The binder covered a patch of β-strands and connecting loops near the N-terminus of its target, the Holliday junction branch migration subunit RuvA from a Thermotogota bacterium. The patch offered hydrophobic side chains, a few polar ones and exposed backbone. All structures and effects described here came from a predictive model, and binding was never measured.

Target sequence: MLTVVRGKVFGKRDDLLFVDVGSFVLQIRCDRETIESLSKDEDVELHTHLVFNQDGVAIYGFLKESKLRFFEKIMKVSKIGPRTALRIISSTEAGMIARLIKDQDADRLARIPGIGKKTAERLIMELKDEDLGDISQYTPFLTDAVEALVSLGFSRGESNSAVRSVYQQGMGISDIVREALAKLGRKGSE

Starting sequence of the 65-residue minibinder: STAERNRRFLQALTEAQALYRKLGRLLTREEREAIIAKHGAKSEIDAEGRLVVRSGNTSAILRTQ

Structure prediction before any mutation:
């Protein structure tokens, strides 16, 4: 069973990533953030989940194992299949969805494109008591903001602290990074 | 059956990748066709002339030299 796929990005279209693994090119369904972050000819390692059904063998792939595990939990919710789970994860940040589930905020969940009122209620009912992991580690766009700061030379500890201290519900990743940089840069220009 | 079709697809791809890694080169047309036939996988030629192994709506393009 394919649990990790390593290869080179051959192309992308919609929610499909085409990965050249040497002998063949695989089509792998990915969330929008993953598709947008990758370019042709990039080396990639994806954590994958295989779905066997009447349509064939679908491969769902994620850059981070934590996102794969969240996808698997969403996919097991009543009346939520793998394509719907991928659409939900692609509609906003996975960490925001996890937080709204834990907060039992059905109204805000239902306002996310692709999540209706009934789907929001099912997500909450079945997942509110689940171990969704460390929410700070399960918040991929907050993690991406931390990684951006680390790539600029800040320690992971201080980057995490800065991101957490500036994050407010509804901020985009660019706003989070800008505000966190401002905090980290306040040491003065001396 | 659908389950058998999907299994044949995966078996063909798995063997092709294993042979590719063992040989360190792209497979010849004859090697690819032999693997497809051995597992009974479905294949076709696409509009660009590439060999494609298929199960339902899922496909994989076998690389050429």
């Amino acid at each position: 069973m394919l649990t990790v796929v390593r290869g080179k990005v051959f192309g992308k279209r919609d929610d499909l990533l085409f990965v050249d693994v040497g002998s063949f090119v695989l089509q792998i369904r990915c969330d929008r953030e993953t598709i947008e972050s990758l370019s042709k000819d990039e080396d990639v390692e994806l954590h994958t989940h295989l779905v066997f059904n009447q349509d064939g063998v679908a491969i769902y792939g994620f850059l981070k194992e934590s996102k794969l595990r969240f996808f698997e939990k969403i996919m097991k919710v009543s009346k939520i299949g793998p394509r719907t789970a991928l659409r939900i994860i692609s509609s906003t940040e996975a960490g925001m969805i996890a937080r709204l589930i834990k907060d039992q905020d059905a109204d805000r969940l239902a306002r996310i494109p692709g999540i209706g009122k009934k789907t929001a209620e099912r997500l909450i009912m079945e997942l509110k008591d689940e171990d969704l992991g460390d929410i700070s580690q399960y918040t991929p766009f907050l993690t991406d903001a931390v990684e951006a700061l680390v790539s600029l030379g800040f320690s992971r500890g201080e980057s995490n602290s800065a991101v957490r201290s500036v994050y407010q519900q509804g901020m985009g990743i660019s706003d989070i990074v800008r505000e966190a940089l401002a905090k980290l840069g306040r040491k003065g220009s001396e | 059956s659908t389950a058998e079709r999907n299994r044949r697809f995966l078996q063909a791809l798995t063997e092709a990748q294993a042979l590719y890694r063992k040989l360190g080169r792209l497979l010849t047309r004859e090697e690819r066709e032999a693997i497809i036939a051995k597992h009974g996988a479905k294949s076709e030629i696409d509009a660009e002339g590439r060999l494609v192994v298929r199960s339902g709506n899922t496909s994989a393009i076998l690389r050429t030299q």

The binder met this surface mainly with its first helix and third strand. Each mutant was compared with the parent sequence, the best design up to that point. Mutations always refer to the binder.

## Mutant 1

The double mutant p.Tyr20Trp/p.Ile61Met scored below the starting sequence. In the first helix, Tyr20 had rested on target Gly22 and Ser23, while Ile61 in the third strand had paired its backbone with target Val25. The mutant could not be placed reliably, and neither the larger ring nor the more flexible methionine could be singled out.

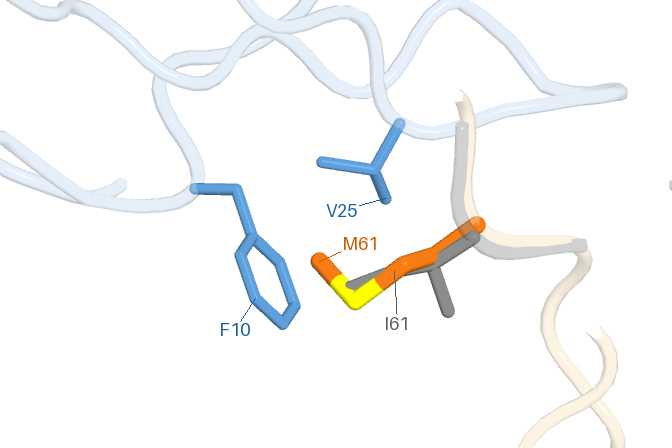
The p.Ile61Met site with target Phe10 and Val25, showing the old side chain in gray, the new one in orange and target residues in blue. Each close-up shows one of several predicted models, with close polar atoms joined by dashes; the text goes by what most predictions agree on, which may be fewer bonds.

## Mutant 2

On its own, p.Leu10Phe gave a predicted loss. Leu10, in the first helix, had packed against target Phe52 and Val57. Phenylalanine preserved the hydrophobic character, but no dependable complex emerged to show how the ring fitted in this background.

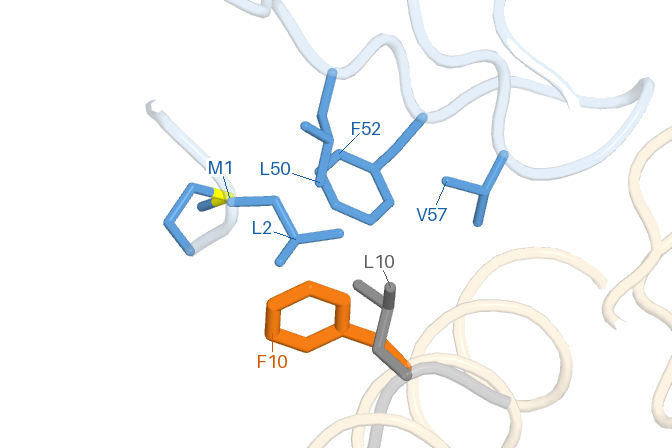
The p.Leu10Phe site with target Met1, Leu2, Leu50, Phe52 and Val57.

## Mutant 3

The combination p.Leu10Gly/p.Tyr20Phe/p.Ser59Gly also scored lower. It removed the leucine that touched target Phe52 and Val57, the tyrosine hydroxyl, and a strand side chain that grazed target Gln27. The binding mode became uncertain, perhaps because glycine offers little packing and tends to loosen helices and strands.

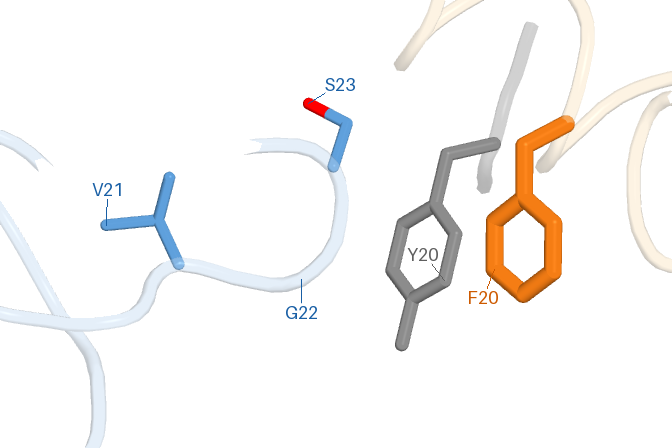
The p.Tyr20Phe site, overlaid on the earlier design's pose, with target Val21, Gly22 and Ser23.

## Mutant 4

A predicted loss followed p.His39Tyr. His39 lay in the second helix and had no lasting contact with the target, so the contacts did not explain why the mutant lacked a trustworthy placement.

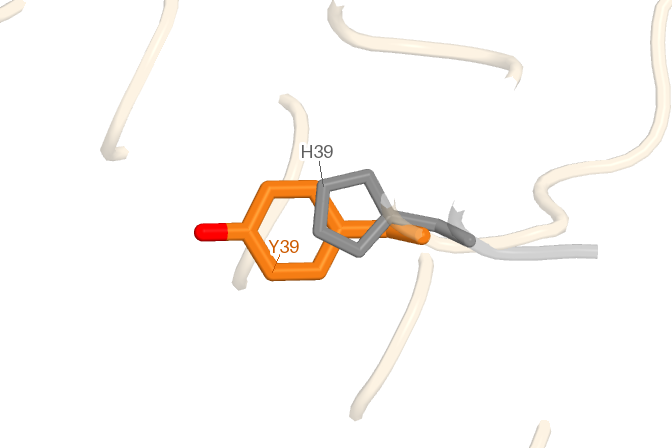
The p.His39Tyr site, with no target residue close enough to be drawn.

## Mutant 5

With p.Leu13Trp/p.Ile61Val/p.Arg63Leu, the design fell below the parent sequence. Leu13 in the first helix had packed on target Phe24, and Arg63, just beyond the third strand, had formed a salt bridge with target Asp20. Valine could in principle keep the backbone pairing at position 61, but leucine could not keep the salt bridge. No convincing complex was modelled.

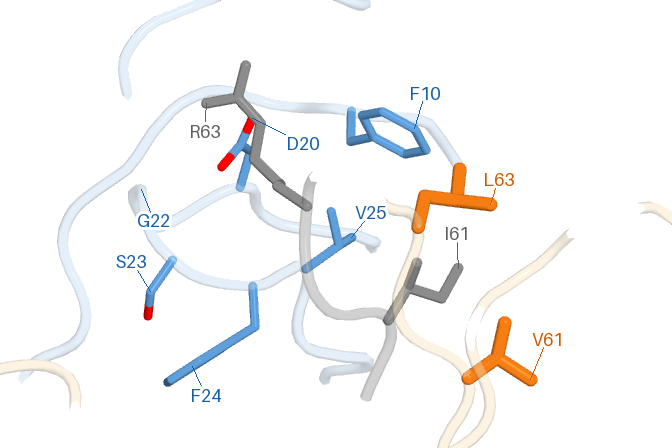
The p.Arg63Leu and p.Ile61Val sites, overlaid on the earlier design's pose, with target Phe10, Asp20, Gly22, Ser23, Phe24 and Val25.

## Mutant 6

The pair p.Arg5Ser/p.Leu13Phe produced a predicted loss. Arg5, in the first helix, had hydrogen-bonded to the backbone of target Gln54. Serine was probably too short to do so, and phenylalanine added bulk beside target Phe24, but the unsettled pose confirmed neither explanation.

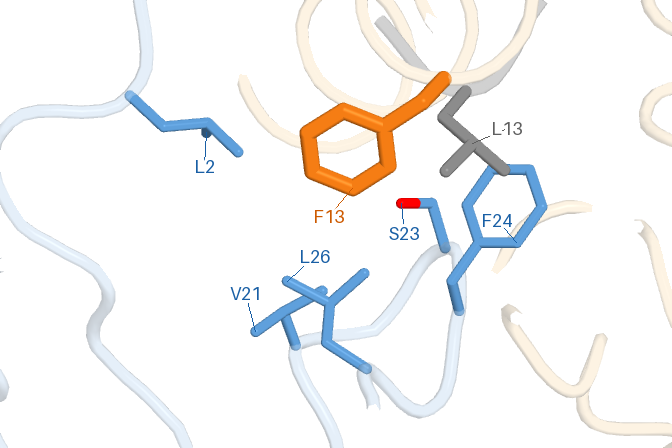
The p.Leu13Phe site with target Leu2, Val21, Ser23, Phe24 and Leu26.

## Mutant 7

The single mutation p.Arg32His brought a large predicted gain and was carried forward. Arg32, in the second helix, had made no persistent target contact, and histidine only brushed target Ser23. Binder Gln17 even lost its packing on target Phe24. These changes did not account for the gain, which may have arisen indirectly through the binder's own fold.

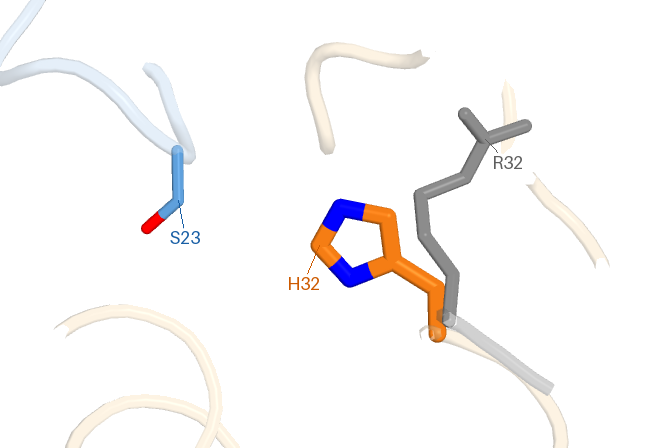
The p.Arg32His site with target Ser23.

## Mutant 8

The triple mutant p.Lys42Glu/p.Ser59Ile/p.Arg63Lys scored above the parent sequence and replaced it. Loop position 42 stayed out of contact, and Lys63 kept the contacts of arginine, including the salt bridge to target Asp20. Ile59 packed on target Gln27 and paired with its backbone, while the binder's Asn57 backbone also bonded to Gln27. Because β-branched residues suit strands, isoleucine plausibly extended the pairing, although it was not tested alone.

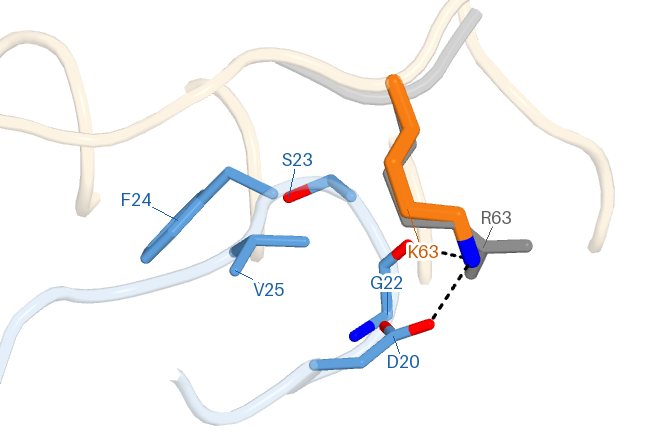
The p.Arg63Lys site with target Asp20, Gly22, Ser23, Phe24 and Val25.

## Mutant 9

Introducing p.Leu10Trp led to a predicted loss. Tryptophan kept the contacts that leucine now made with target Leu2, Leu50, Phe52 and Val57, and also reached target Ile59. However, binder Asn57 and Ile59 lost their hydrogen bonds to target Gln27. The bulky indole may have gained packing by displacing the strand.

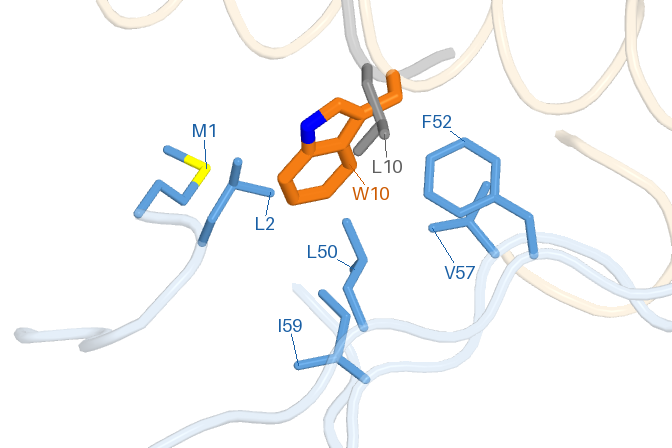
The p.Leu10Trp site with target Met1, Leu2, Leu50, Phe52, Val57 and Ile59.

## Mutant 10

The mutation p.Lys63Tyr scored far below the parent sequence. Lys63 had lain along target Ser23, Phe24 and Val25, with its amino group bonding to Asp20 and the Gly22 backbone. The model could no longer position the binder with confidence, consistent with a need for positive charge at this site.

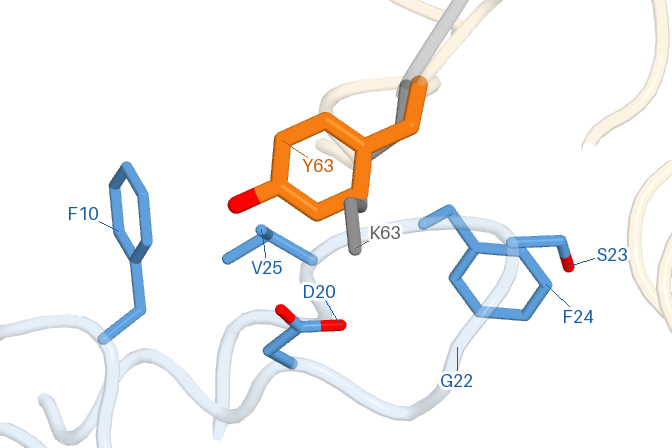
The p.Lys63Tyr site with target Phe10, Asp20, Gly22, Ser23, Phe24 and Val25.

## Mutant 11

For p.Ala60His/p.Lys63Ala, the predicted loss was large. Ala60, in the third strand, had sat just within reach of target Phe24, Val25 and Leu26, where histidine may have been crowded. Alanine at position 63 could not form the salt bridge to target Asp20. Either change could have left the complex poorly defined.

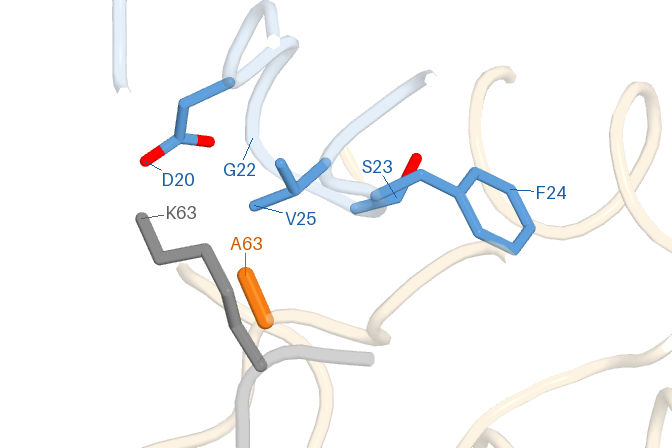
The p.Lys63Ala site with target Asp20, Gly22, Ser23, Phe24 and Val25.

## Mutant 12

The conservative p.Leu13Met scored below the parent sequence. Methionine still packed on target Phe24, but binder Ile59 lost its backbone bond to target Gln27, and Lys63 its packing on target Val25. The compact, branched leucine may have held helix and strand in better register.

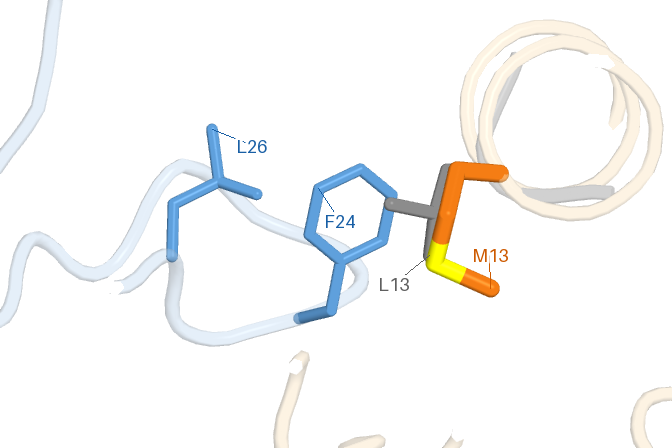
The p.Leu13Met site with target Phe24 and Leu26.

## Mutant 13

Together, p.Leu10Phe/p.Ala16Ser gave a predicted gain and defined the new parent sequence. Phe10 kept contact with target Leu50 and Val57, gave up Leu2 and Phe52, and reached target Ile59. In the same helix, the Ser16 backbone bonded to target Ser23, while binder Gln17 lost a side-chain bond to that serine. Since p.Leu10Phe had scored lower in mutant 2, its value may have depended on Ser16 or the intervening mutations, or Ser16 may have supplied the gain.

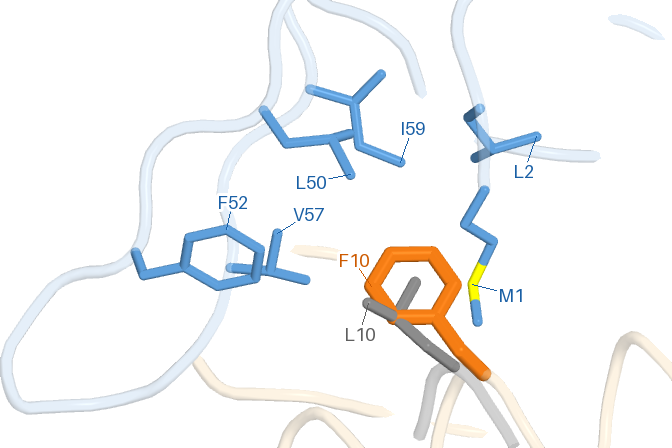
The p.Leu10Phe site with target Met1, Leu2, Leu50, Phe52, Val57 and Ile59.

## Mutant 14

A large predicted loss accompanied p.Ser16Ala/p.Thr58Ile/p.Leu62Gln. In the third strand, Ile58 still packed on target Val57 and Ile59, but lacked the hydroxyl with which threonine had bonded to the Val57 backbone. Ala16 lost the bond to target Ser23, although binder Gln17 regained bonds there, and position 62 remained marginal. The missing hydroxyl was a plausible cause, but was not isolated.

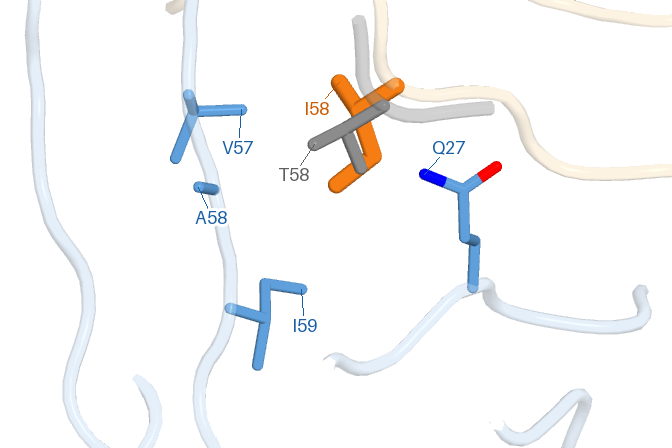
The p.Thr58Ile site with target Gln27, Val57, Ala58 and Ile59.

## Mutant 15

The mutant p.Arg5Ser/p.Leu13Arg/p.Gly56Ala scored far lower and had no reliable binding mode. By then Arg5 hardly touched the target. Arginine at position 13 put a charge against hydrophobic target Phe24, and alanine may have restricted the loop in which binder Gly56 had paired with the backbone of target Asp55.

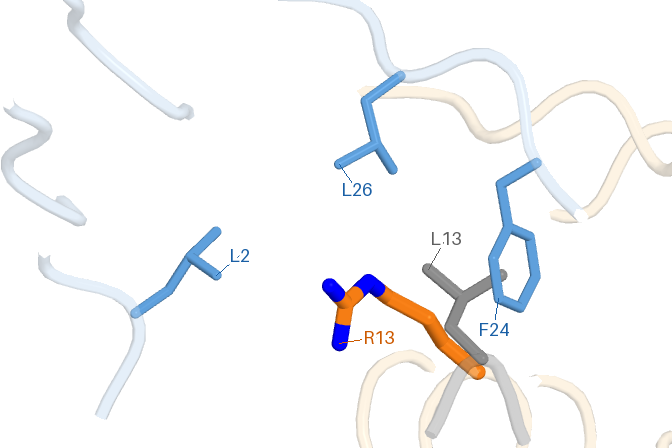
The p.Leu13Arg site with target Leu2, Phe24 and Leu26.

## Mutant 16

With p.Leu13Glu/p.Leu27Met/p.Lys63Arg came a large predicted loss. Loop residue Leu27 had only skimmed target Ser23, and arginine at position 63 had previously bonded to target Asp20 just as lysine did. A glutamate facing target Phe24 was therefore the likeliest, though unproven, reason that no clear complex was predicted.

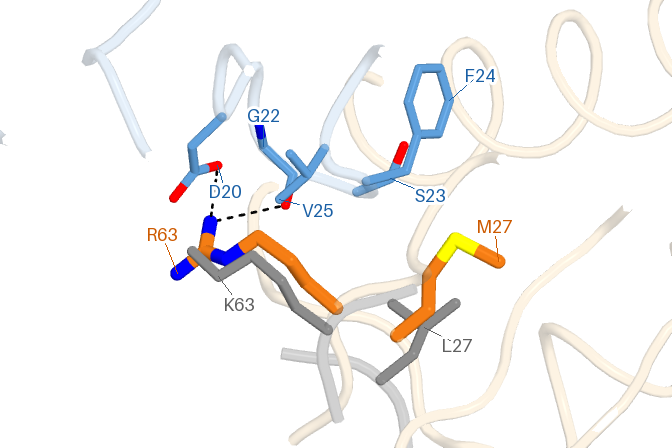
The p.Lys63Arg and p.Leu27Met sites with target Asp20, Gly22, Ser23, Phe24 and Val25.

## Mutant 17

Alone, p.Phe10Arg scored far below the parent sequence. Packing on target Leu50, Val57 and Ile59 disappeared, leaving a glancing contact with Phe52, and binder Thr2 no longer packed on target Gln54. This hydrophobic patch apparently offered nothing to compensate for burying a charge.

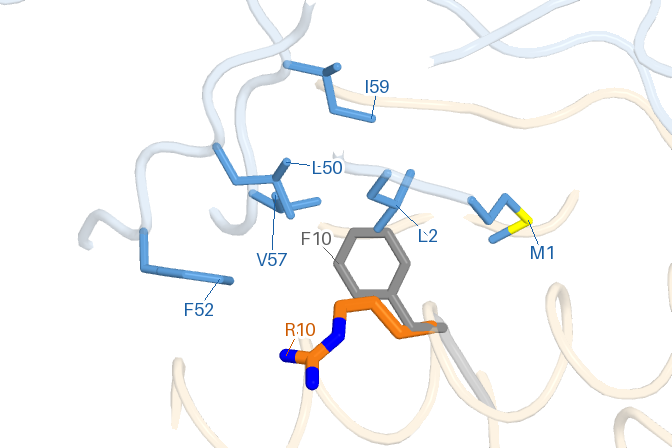
The p.Phe10Arg site with target Met1, Leu2, Leu50, Phe52, Val57 and Ile59.

## Mutant 18

The pair p.Phe9Met/p.Leu62Gln caused a large predicted loss. Phe9, in the first helix, had packed on target Val57, whereas methionine made no stable contact. Binder Thr2 and Asn6 also lost contacts, while binder Ser55 and Asn57 bonded to target Val57, suggesting a shifted helix. Gln62 barely reached the target, but it appeared in both this mutant and mutant 14 and may have weakened the fold.

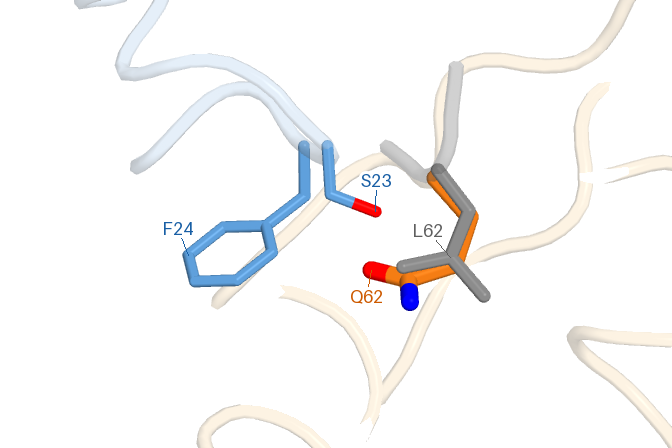
The p.Leu62Gln site with target Ser23 and Phe24.

## What the target favored

The best design was mutant 13, which carried p.Leu10Phe/p.Ala16Ser/p.Arg32His/p.Lys42Glu/p.Ser59Ile/p.Arg63Lys. It scored far above the starting sequence and had a confidently predicted interface.

Final sequence: STAERNRRFFQALTESQALYRKLGRLLTREEHEAIIAKHGAESEIDAEGRLVVRSGNTIAILKTQ

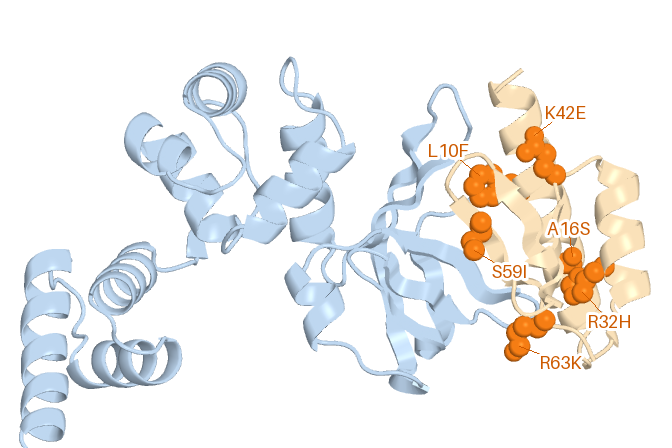
The whole final complex, with the target in pale blue, the binder in pale orange and side chains that differ from the start as orange spheres.

The predictions favored a helix with a hydrophobic face: Phe9 on target Val57, phenylalanine or leucine at position 10 against target Leu50 and Val57, and Leu13 on target Phe24. Around this face, binder Thr2, Asn6, Ser16 and Gln17 supplied hydrogen bonds, and Tyr20 covered target Gly22 and Ser23. His32 was also favored, for reasons the contacts did not reveal.

Alongside the helix, the predictions favored a strand paired with the backbone of target Val25 and Gln27. The preferred design had a hydroxyl-bearing Thr58 for the target's Val57 backbone, β-branched isoleucines at binder positions 59 and 61, and a long, positive side chain at position 63 for target Asp20. They disfavored charge at binder positions 10 and 13, tryptophan at 10, other replacements for Leu13, and loss of the charge at 63, although several of these changes were seen only in combination.